Side-chain preferences of a minibinder against an M48 family metalloprotease

A tyrosine on a loop of the target lies between two helical patches, one largely aliphatic and the other rich in aromatic rings. Together they form the site studied here, on an M48 family metalloprotease from an Acidobacteriota bacterium. All structures and binding outcomes below come from computation, not measurement.

The target sequence, which may be one domain of the protein, is: MLKQITLAAIFALGLPTVIPAQTTRTTETDRALTRLGDLAPDAVRRRLSEMRPQVYQPGPVLLKVIINRKGLTVITGERVERLKAALQPVLAYHDRDGKLPIYLLRSEQPRAFVDYRAALIITTKLMLITSEAELRGIVAHELAHEYLWEERARAFSNRNESLLREIELFCDAVAAITLMEIGDDPAHFGKALERMTYIGITAGNSTRSETKTHPSLDARVKLNRWLCRRLSSAILQKGVG

The starting minibinder, 69 residues long, is: MTPAERQALEDARILIDHILSDPFILLSDDQRARLQDWQRRFNAFAFHGEGEPAAEDIQEALRFSDKFI

A model of the two together, with the target as the first chain:
Amino acid sequence: MLKQITLAAIFALGLPTVIPAQTTRTTETDRALTRLGDLAPDAVRRRLSEMRPQVYQPGPVLLKVIINRKGLTVITGERVERLKAALQPVLAYHDRDGKLPIYLLRSEQPRAFVDYRAALIITTKLMLITSEAELRGIVAHELAHEYLWEERARAFSNRNESLLREIELFCDAVAAITLMEIGDDPAHFGKALERMTYIGITAGNSTRSETKTHPSLDARVKLNRWLCRRLSSAILQKGVG
Amino acid sequence: MTPAERQALEDARILIDHILSDPFILLSDDQRARLQDWQRRFNAFAFHGEGEPAAEDIQEALRFSDKFI
Repeated sequence: MLKQITLAAIFALGLPTVIPAQTTRTTETDRALTRLGDLAPDAVRRRLSEMRPQVYQPGPVLLKVIINRKGLTVITGERVERLKAALQPVLAYHDRDGKLPIYLLRSEQPRAFVDYRAALIITTKLMLITSEAELRGIVAHELAHEYLWEERARAFSNRNESLLREIELFCDAVAAITLMEIGDDPAHFGKALERMTYIGITAGNSTRSETKTHPSLDARVKLNRWLCRRLSSAILQKGVG
Repeated sequence: MTPAERQALEDARILIDHILSDPFILLSDDQRARLQDWQRRFNAFAFHGEGEPAAEDIQEALRFSDKFI
């Protein structure tokens, strides 16, 4: 009865504020953060360890076939060794050092992704246009998809768009936390999101707006900024105590 | 079957298994049925020596599979 009276008063004023006053306070961001629980460093690492799947065994053979079929150019030598060294702390934090091959592919498309759960793929263009900290943040986001892989597969199959966006925000949060834990400023990930989105917009391949599978750039940047403040505050508390 | 054809068959079997197994690859009922038919026939030959596939069938399966990788 009381909620109905409040709703009627809002409608009488002619404002569409009934949605904020009567909607759940839970957002996709809040649900994503809830999956991590306590944001203390040891708690997050323990939580992620509990979620971490076994390494996917069939991937290397499949990837070799795909490289051959598509005629992809794999970069070898010192350049890829520098890339592996730059990414080692991120892989180590996620227990993937020495377990997930890294391929540097020649491409004018700035991309990073974990392909077929089998390898981390980085393009030469992405390596060129990002700092090491930005690249580590992007890679941490891509590695984070492994933690929710089965749920993401179900969300995709069921066309659960809100859950797909929630999963992206979870991966964004893991990226910020990963950077902080390996000694990088988590803000580098927020910068990378902005730069990669604007590069994609210029190429006609991206948008700032929310999509079926991805949150808006604004939502992602706000989460990164909130985490930067939260994680910085936690460090100051430990330093004082 | 030539060594090149044998390699193409193995590549096709690997790609088809991936495409049928990956939950992020959207397949129509027709696309799935075609891949499952190729899988059944190519596996029968690979594991049991039954029904040696024509080279044209293997190449068609590879070209079809290329759309999904």

The binder's first helix lies against target V61, L62, V65 and Y116, and the following loop covers target W149, R152, A153 and F156. Its third helix and C-terminus meet target I66, R69 and K70. Each candidate makes substitutions in the baseline, the best binder so far.

(1) I14→V + L15→Y alters the first helix, where binder I14 touches target V61, L62 and V65, and L15 touches V65. Predicted affinity falls far below the baseline's. V14 keeps its partners and Y15 spreads across target L62, V65, I66 and R69, but the binder shifts and its P23 leaves target W149 and A153. The larger ring may gain local contact at the expense of the neighbouring loop.

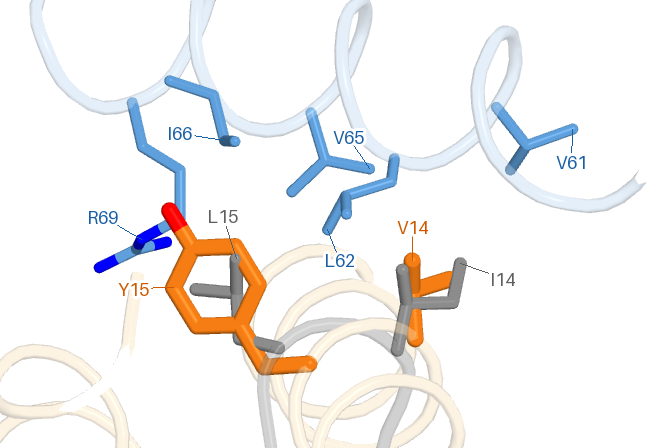
I14→V and L15→Y beside target V61, L62, V65, I66 and R69, with old side chains gray, new ones orange and target residues blue. These views use one predicted model apiece and draw its polar contacts as dashes; the discussion ignores those that don't recur across predictions.

(2) H18→I + L26→A replaces a binder histidine resting on target L62 and Y116 and a loop leucine resting on target F156. Carrying these, the binder forms a much weaker modelled interaction than the baseline. It adopts a different pose, with I18 against target V65, R69 and Y116 and A26 making no lasting contact. Losing either the ring or the leucine's reach could have unseated it.

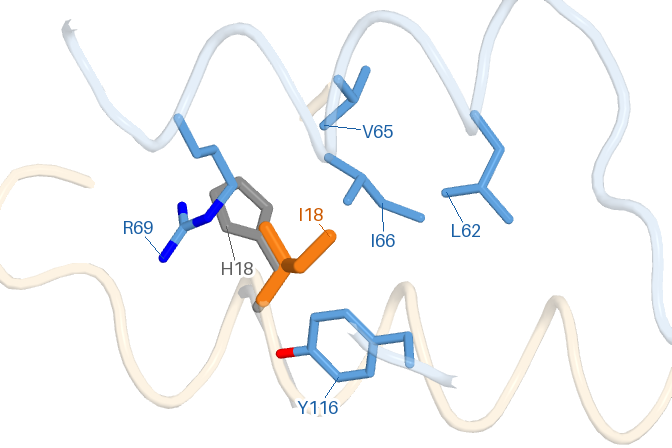
H18→I near target L62, V65, I66, R69 and Y116, with the old binder laid onto the new pose.

(3) L26→K + L62→M changes the binder leucines that lie against target F156 and R69, respectively. With both in place, the binder is predicted to underperform the baseline. Each new side chain keeps its partner, although binder P23 loses target W149. These more flexible chains may hold the surfaces together less firmly than leucine does.

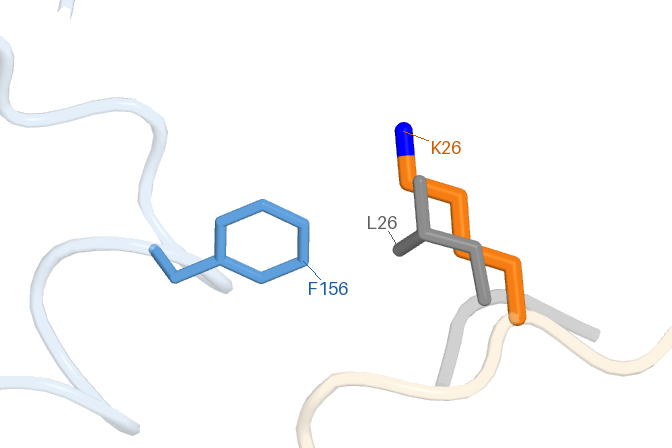
L26→K beside target F156.

(4) F24→Q + L26→W acts on the binder's loop, where F24 covers target W149, R152, A153 and F156, and L26 adjoins F156. Computed affinity diminishes relative to the baseline. Q24 retains only W149 and A153, and W26 finds no stable partner. The loop thus gives up F156, suggesting that a large ring at position 26 does not make up for the one removed at 24.

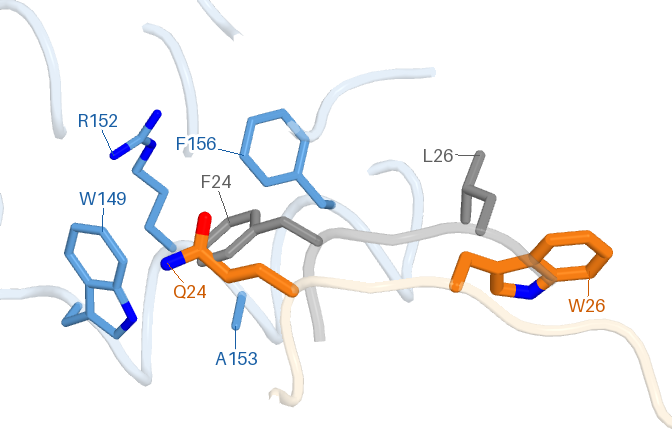
F24→Q and L26→W with target W149, R152, A153 and F156.

(5) In H18→Y + D22→N, the outgoing histidine lies on target L62 and Y116, while the aspartate only grazes Y116. The resulting interaction is predicted to be stronger than the baseline's. Y18 preserves the packing and adds a hydrogen bond to target D115, and N22 settles against Y116. Binder D17 also gains a hydrogen bond to target Y56, and S21 a backbone hydrogen bond to Y116. The tyrosine's hydroxyl and the removal of a negative charge near D115 may both help. Both substitutions enter the baseline.

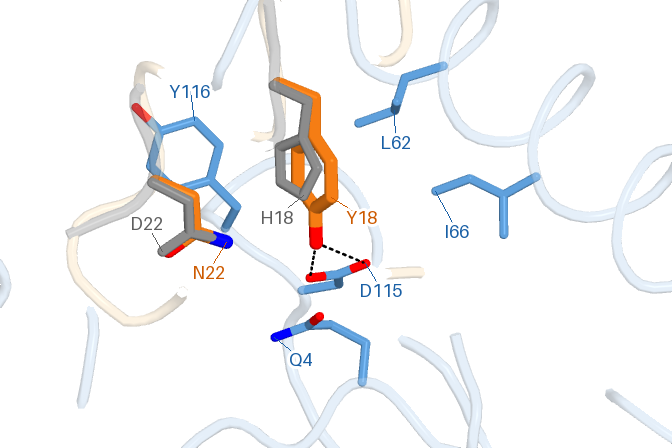
H18→Y and D22→N among target Q4, L62, I66, D115 and Y116.

(6) L62→F + I69→Y places rings toward the binder's C-terminus. In the baseline, binder L62 touches target R69, while I69 touches target I66 and K70 and forms a backbone-to-backbone hydrogen bond with target M1. The candidate appears, in the model, to bind less well. The rings keep these contacts, but binder I14 loses target V65, so the added bulk may disturb the seating of the first helix.

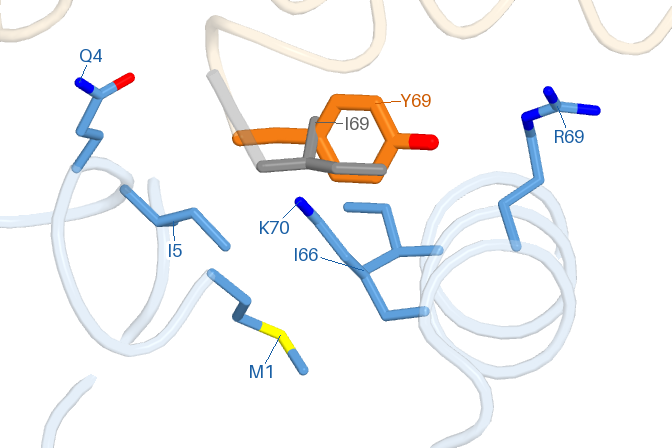
I69→Y with target M1, Q4, I5, I66, R69 and K70.

(7) N22→L + L62→D exchanges the binder asparagine against target Y116 and the leucine against target R69. Predicted affinity drops sharply from the baseline, and no reliable binding pose emerges. Aspartate might seem a natural partner for arginine, but it removes nonpolar surface and adds charge near binder D66. Without a dependable structure, neither that explanation nor one involving L22 can be confirmed.

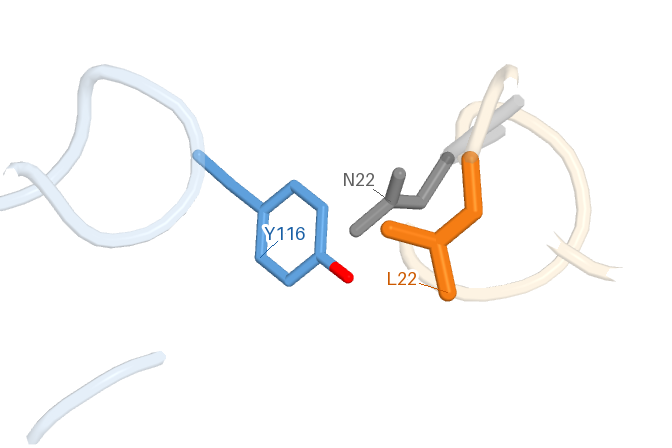
N22→L beside target Y116.

(8) D11→Y + D66→Y removes a binder aspartate touching target V65 and another that forms a salt bridge with target R69. The computed interaction is far weaker than the baseline's. Y11 reaches target V61 and V65, and Y66 lies on R69 without the charge pairing. Binder I14 and D17 gain some packing, but I14 loses target V65, L26 loses F156 and binder L62 loses R69. The broken salt bridge and the disturbed packing are both plausible causes.

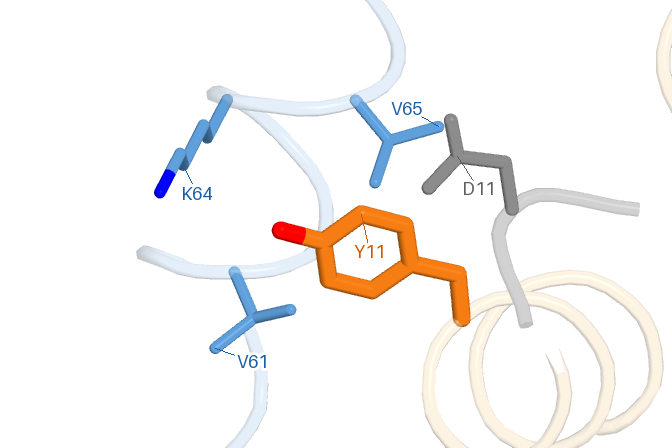
D11→Y near target V61, K64 and V65.

(9) I14→T + D17→L changes the binder isoleucine on target V61, L62 and V65 and the aspartate hydrogen-bonded to target Y56. With these in place, the binder is expected to outbind the baseline. T14, branched like isoleucine, keeps the same partners, whereas L17 merely brushes target Y56 and P58. The contacts do not explain the gain, though leucine's preference for helices or the loss of a charge could contribute. The pair joins Y18 and N22 in the baseline.

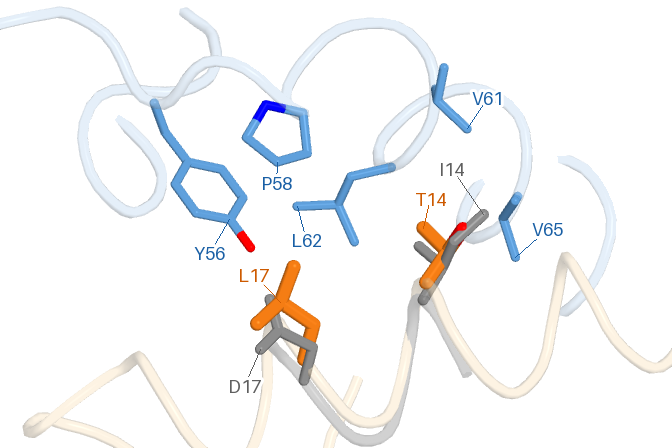
I14→T and D17→L with target Y56, P58, V61, L62 and V65.

(10) L15→M + P23→V replaces the binder leucine on target V65 and the proline that now contacts target Y116, W149 and A153. Modelled affinity is greatly reduced from the baseline, and the binder's placement is uncertain. Proline restricts the backbone, so its removal may loosen the loop that spans these target residues. The methionine could also be responsible.

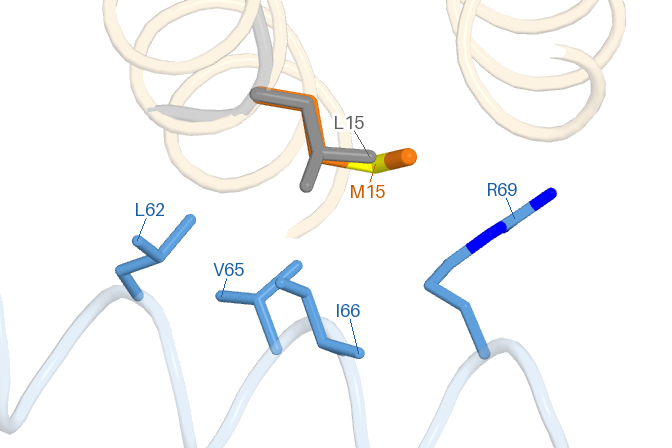
L15→M near target L62, V65, I66 and R69, with the variant laid onto the earlier design's pose.

(11) S21→L + L62→N involves binder S21, which packs and forms a backbone hydrogen bond with target Y116, and binder L62, which lies on target R69. The predicted interaction falls well short of the baseline's. Both replacements keep these contacts. Binder L15 gains target R69 and F24 gains W149, while T14 loses V61. The contacts offer no clear explanation, although a polar amide may be a poor stand-in for leucine.

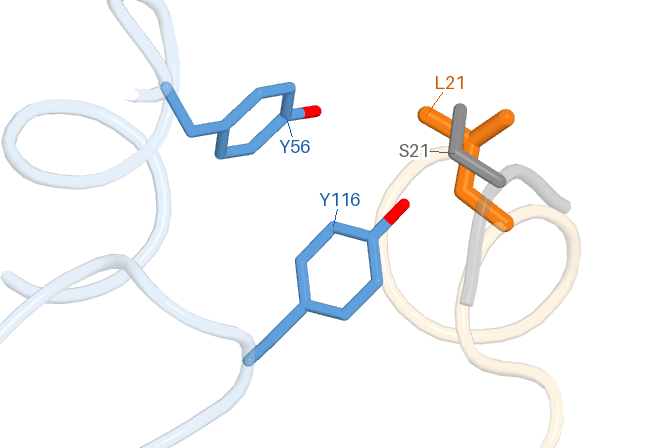
S21→L beside target Y56 and Y116.

(12) L15→E + L26→A substitutes the binder leucines on target V65 and F156. The binder is predicted to underperform the baseline by a wide margin, and the model cannot place it with confidence. A charge facing valine and a side chain too short for F156 would each be expected to weaken hydrophobic packing.

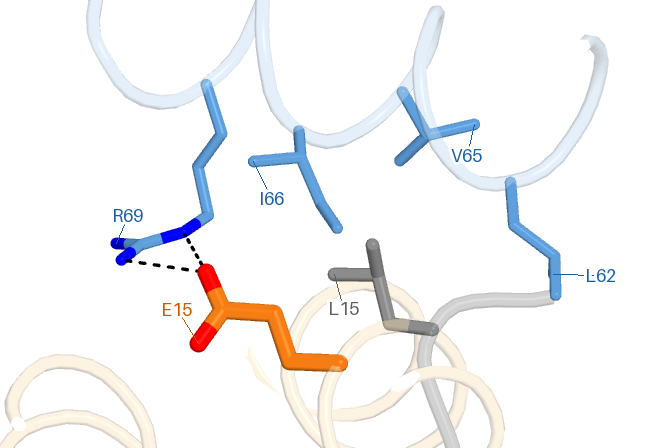
L15→E near target L62, V65, I66 and R69.

(13) L26→F + I69→R changes the binder's contact with target F156 and its terminal residue, which meets target M1, I66 and K70. Computed affinity lies far below the baseline's, with no trustworthy pose. Arginine would bring positive charge close to target R69 and K70, and phenylalanine may not fit where leucine does, but both explanations are tentative.

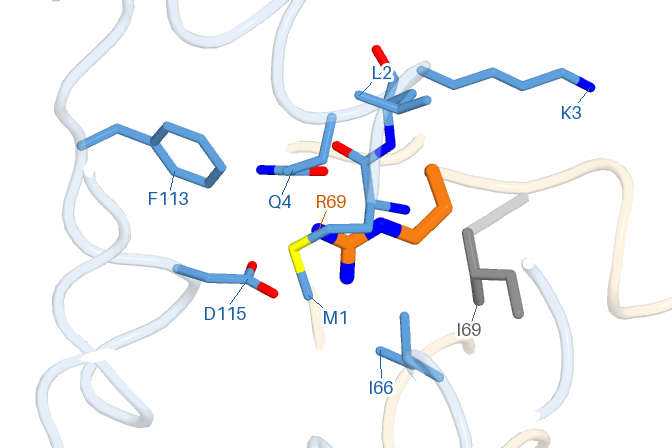
I69→R near target M1, L2, K3, Q4, I66, F113 and D115, with the variant laid onto the earlier design's pose.

(14) Y18→T + D66→E alters the binder tyrosine that contacts target L62, Y116 and D115 and the aspartate paired with target R69. Carrying these, the binder has a much weaker predicted interaction than the baseline and no well-defined position. Threonine is probably too short to bridge the tyrosine's partners. Glutamate preserves the charge, but its extra length may change the salt bridge's geometry.

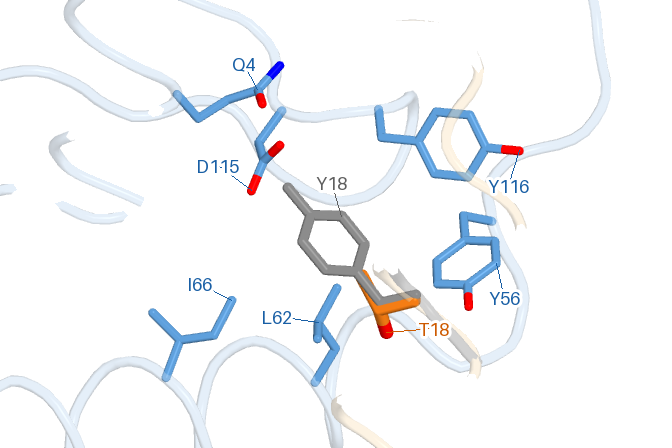
Y18→T among target Q4, Y56, L62, I66, D115 and Y116, with the variant laid onto the earlier design's pose.

(15) D66→Q + I69→L modifies the binder's salt bridge to target R69 and its terminal contact with target M1, I66 and K70. In the model, the binder appears to fare far worse than the baseline, and its pose is unresolved. Glutamine cannot supply the negative charge, and leucine branches differently from isoleucine. Either difference might matter.

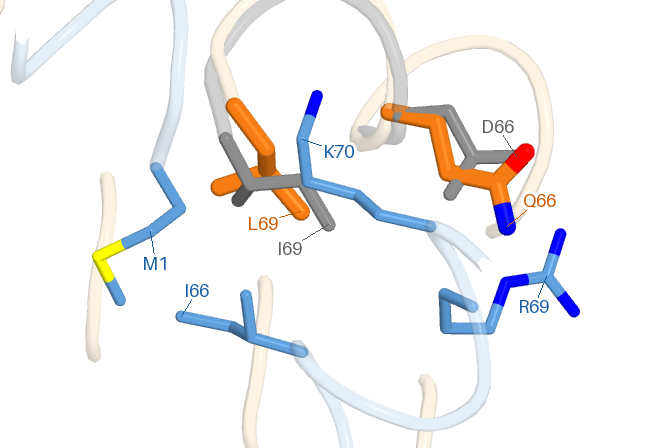
D66→Q and I69→L near target M1, I66, R69 and K70, with the variant laid onto the earlier design's pose.

(16) F24→Y + L26→M changes binder F24, now resting on target R152 and A153, and L26, on target F156. Predicted affinity declines steeply from the baseline. Y24 adds target W149 and F156 and a hydrogen bond to the A153 backbone, but M26 only skims F156 and R159. Binder P23 loses target Y116, and I69 gains target R69 while losing its hydrogen bond to M1. A closer fit at one end of the site may be straining the rest.

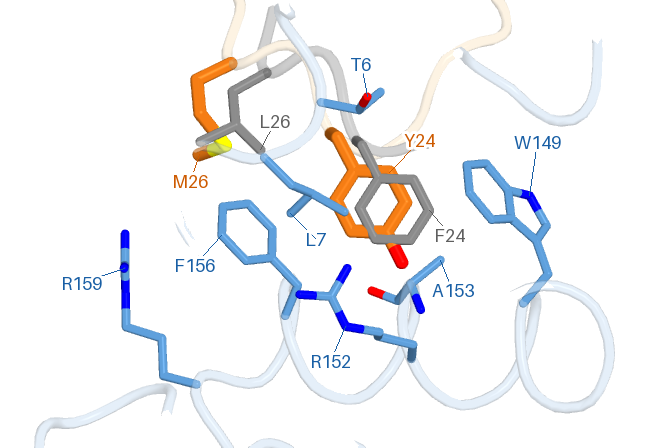
F24→Y and L26→M with target T6, L7, W149, R152, A153, F156 and R159.

The best design overall is candidate 9, which carries I14→T + D17→L + H18→Y + D22→N. It is predicted to bind far better than the starting design, with a confidently modelled interface.

Its sequence is: MTPAERQALEDARTLILYILSNPFILLSDDQRARLQDWQRRFNAFAFHGEGEPAAEDIQEALRFSDKFI

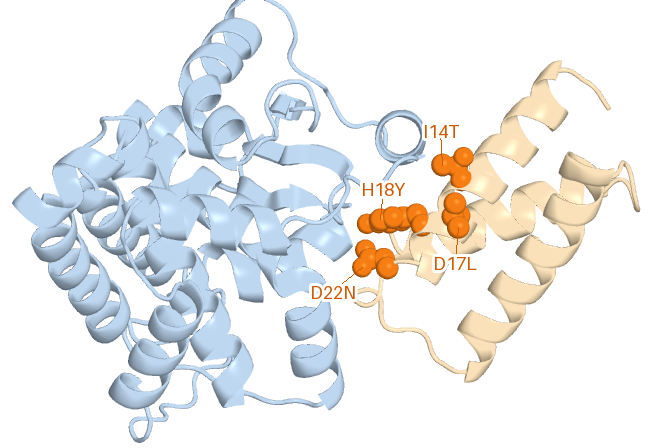
The final complex, with the target pale blue, the binder pale orange and side chains that differ from the start as orange spheres.

Because substitutions came in pairs, the preferences of individual positions remain inferences. At the centre of the site, the predictions favor a tyrosine at binder position 18, packing on target L62 and Y116 and hydrogen-bonding to D115, with S21 and a neutral N22 against Y116. Along the first helix they favor threonine at 14 together with leucine at 17, while D11 and L15 stay against target V65.

On one flank, the favored binder loop keeps a rigid P23, an aromatic F24 and an aliphatic L26 against target W149, R152, A153 and F156. On the other, target R69 is best served by binder L62 for packing and D66 for charge, while binder I69 lies on target I66 and K70 and backbone hydrogen bonds from K67 and I69 reach target K3 and M1. The predictions argue against replacing the leucines at 15, 26 and 62, removing the ring at 18, altering D66 or I69, and adding bulk that gains local contacts while loosening those elsewhere.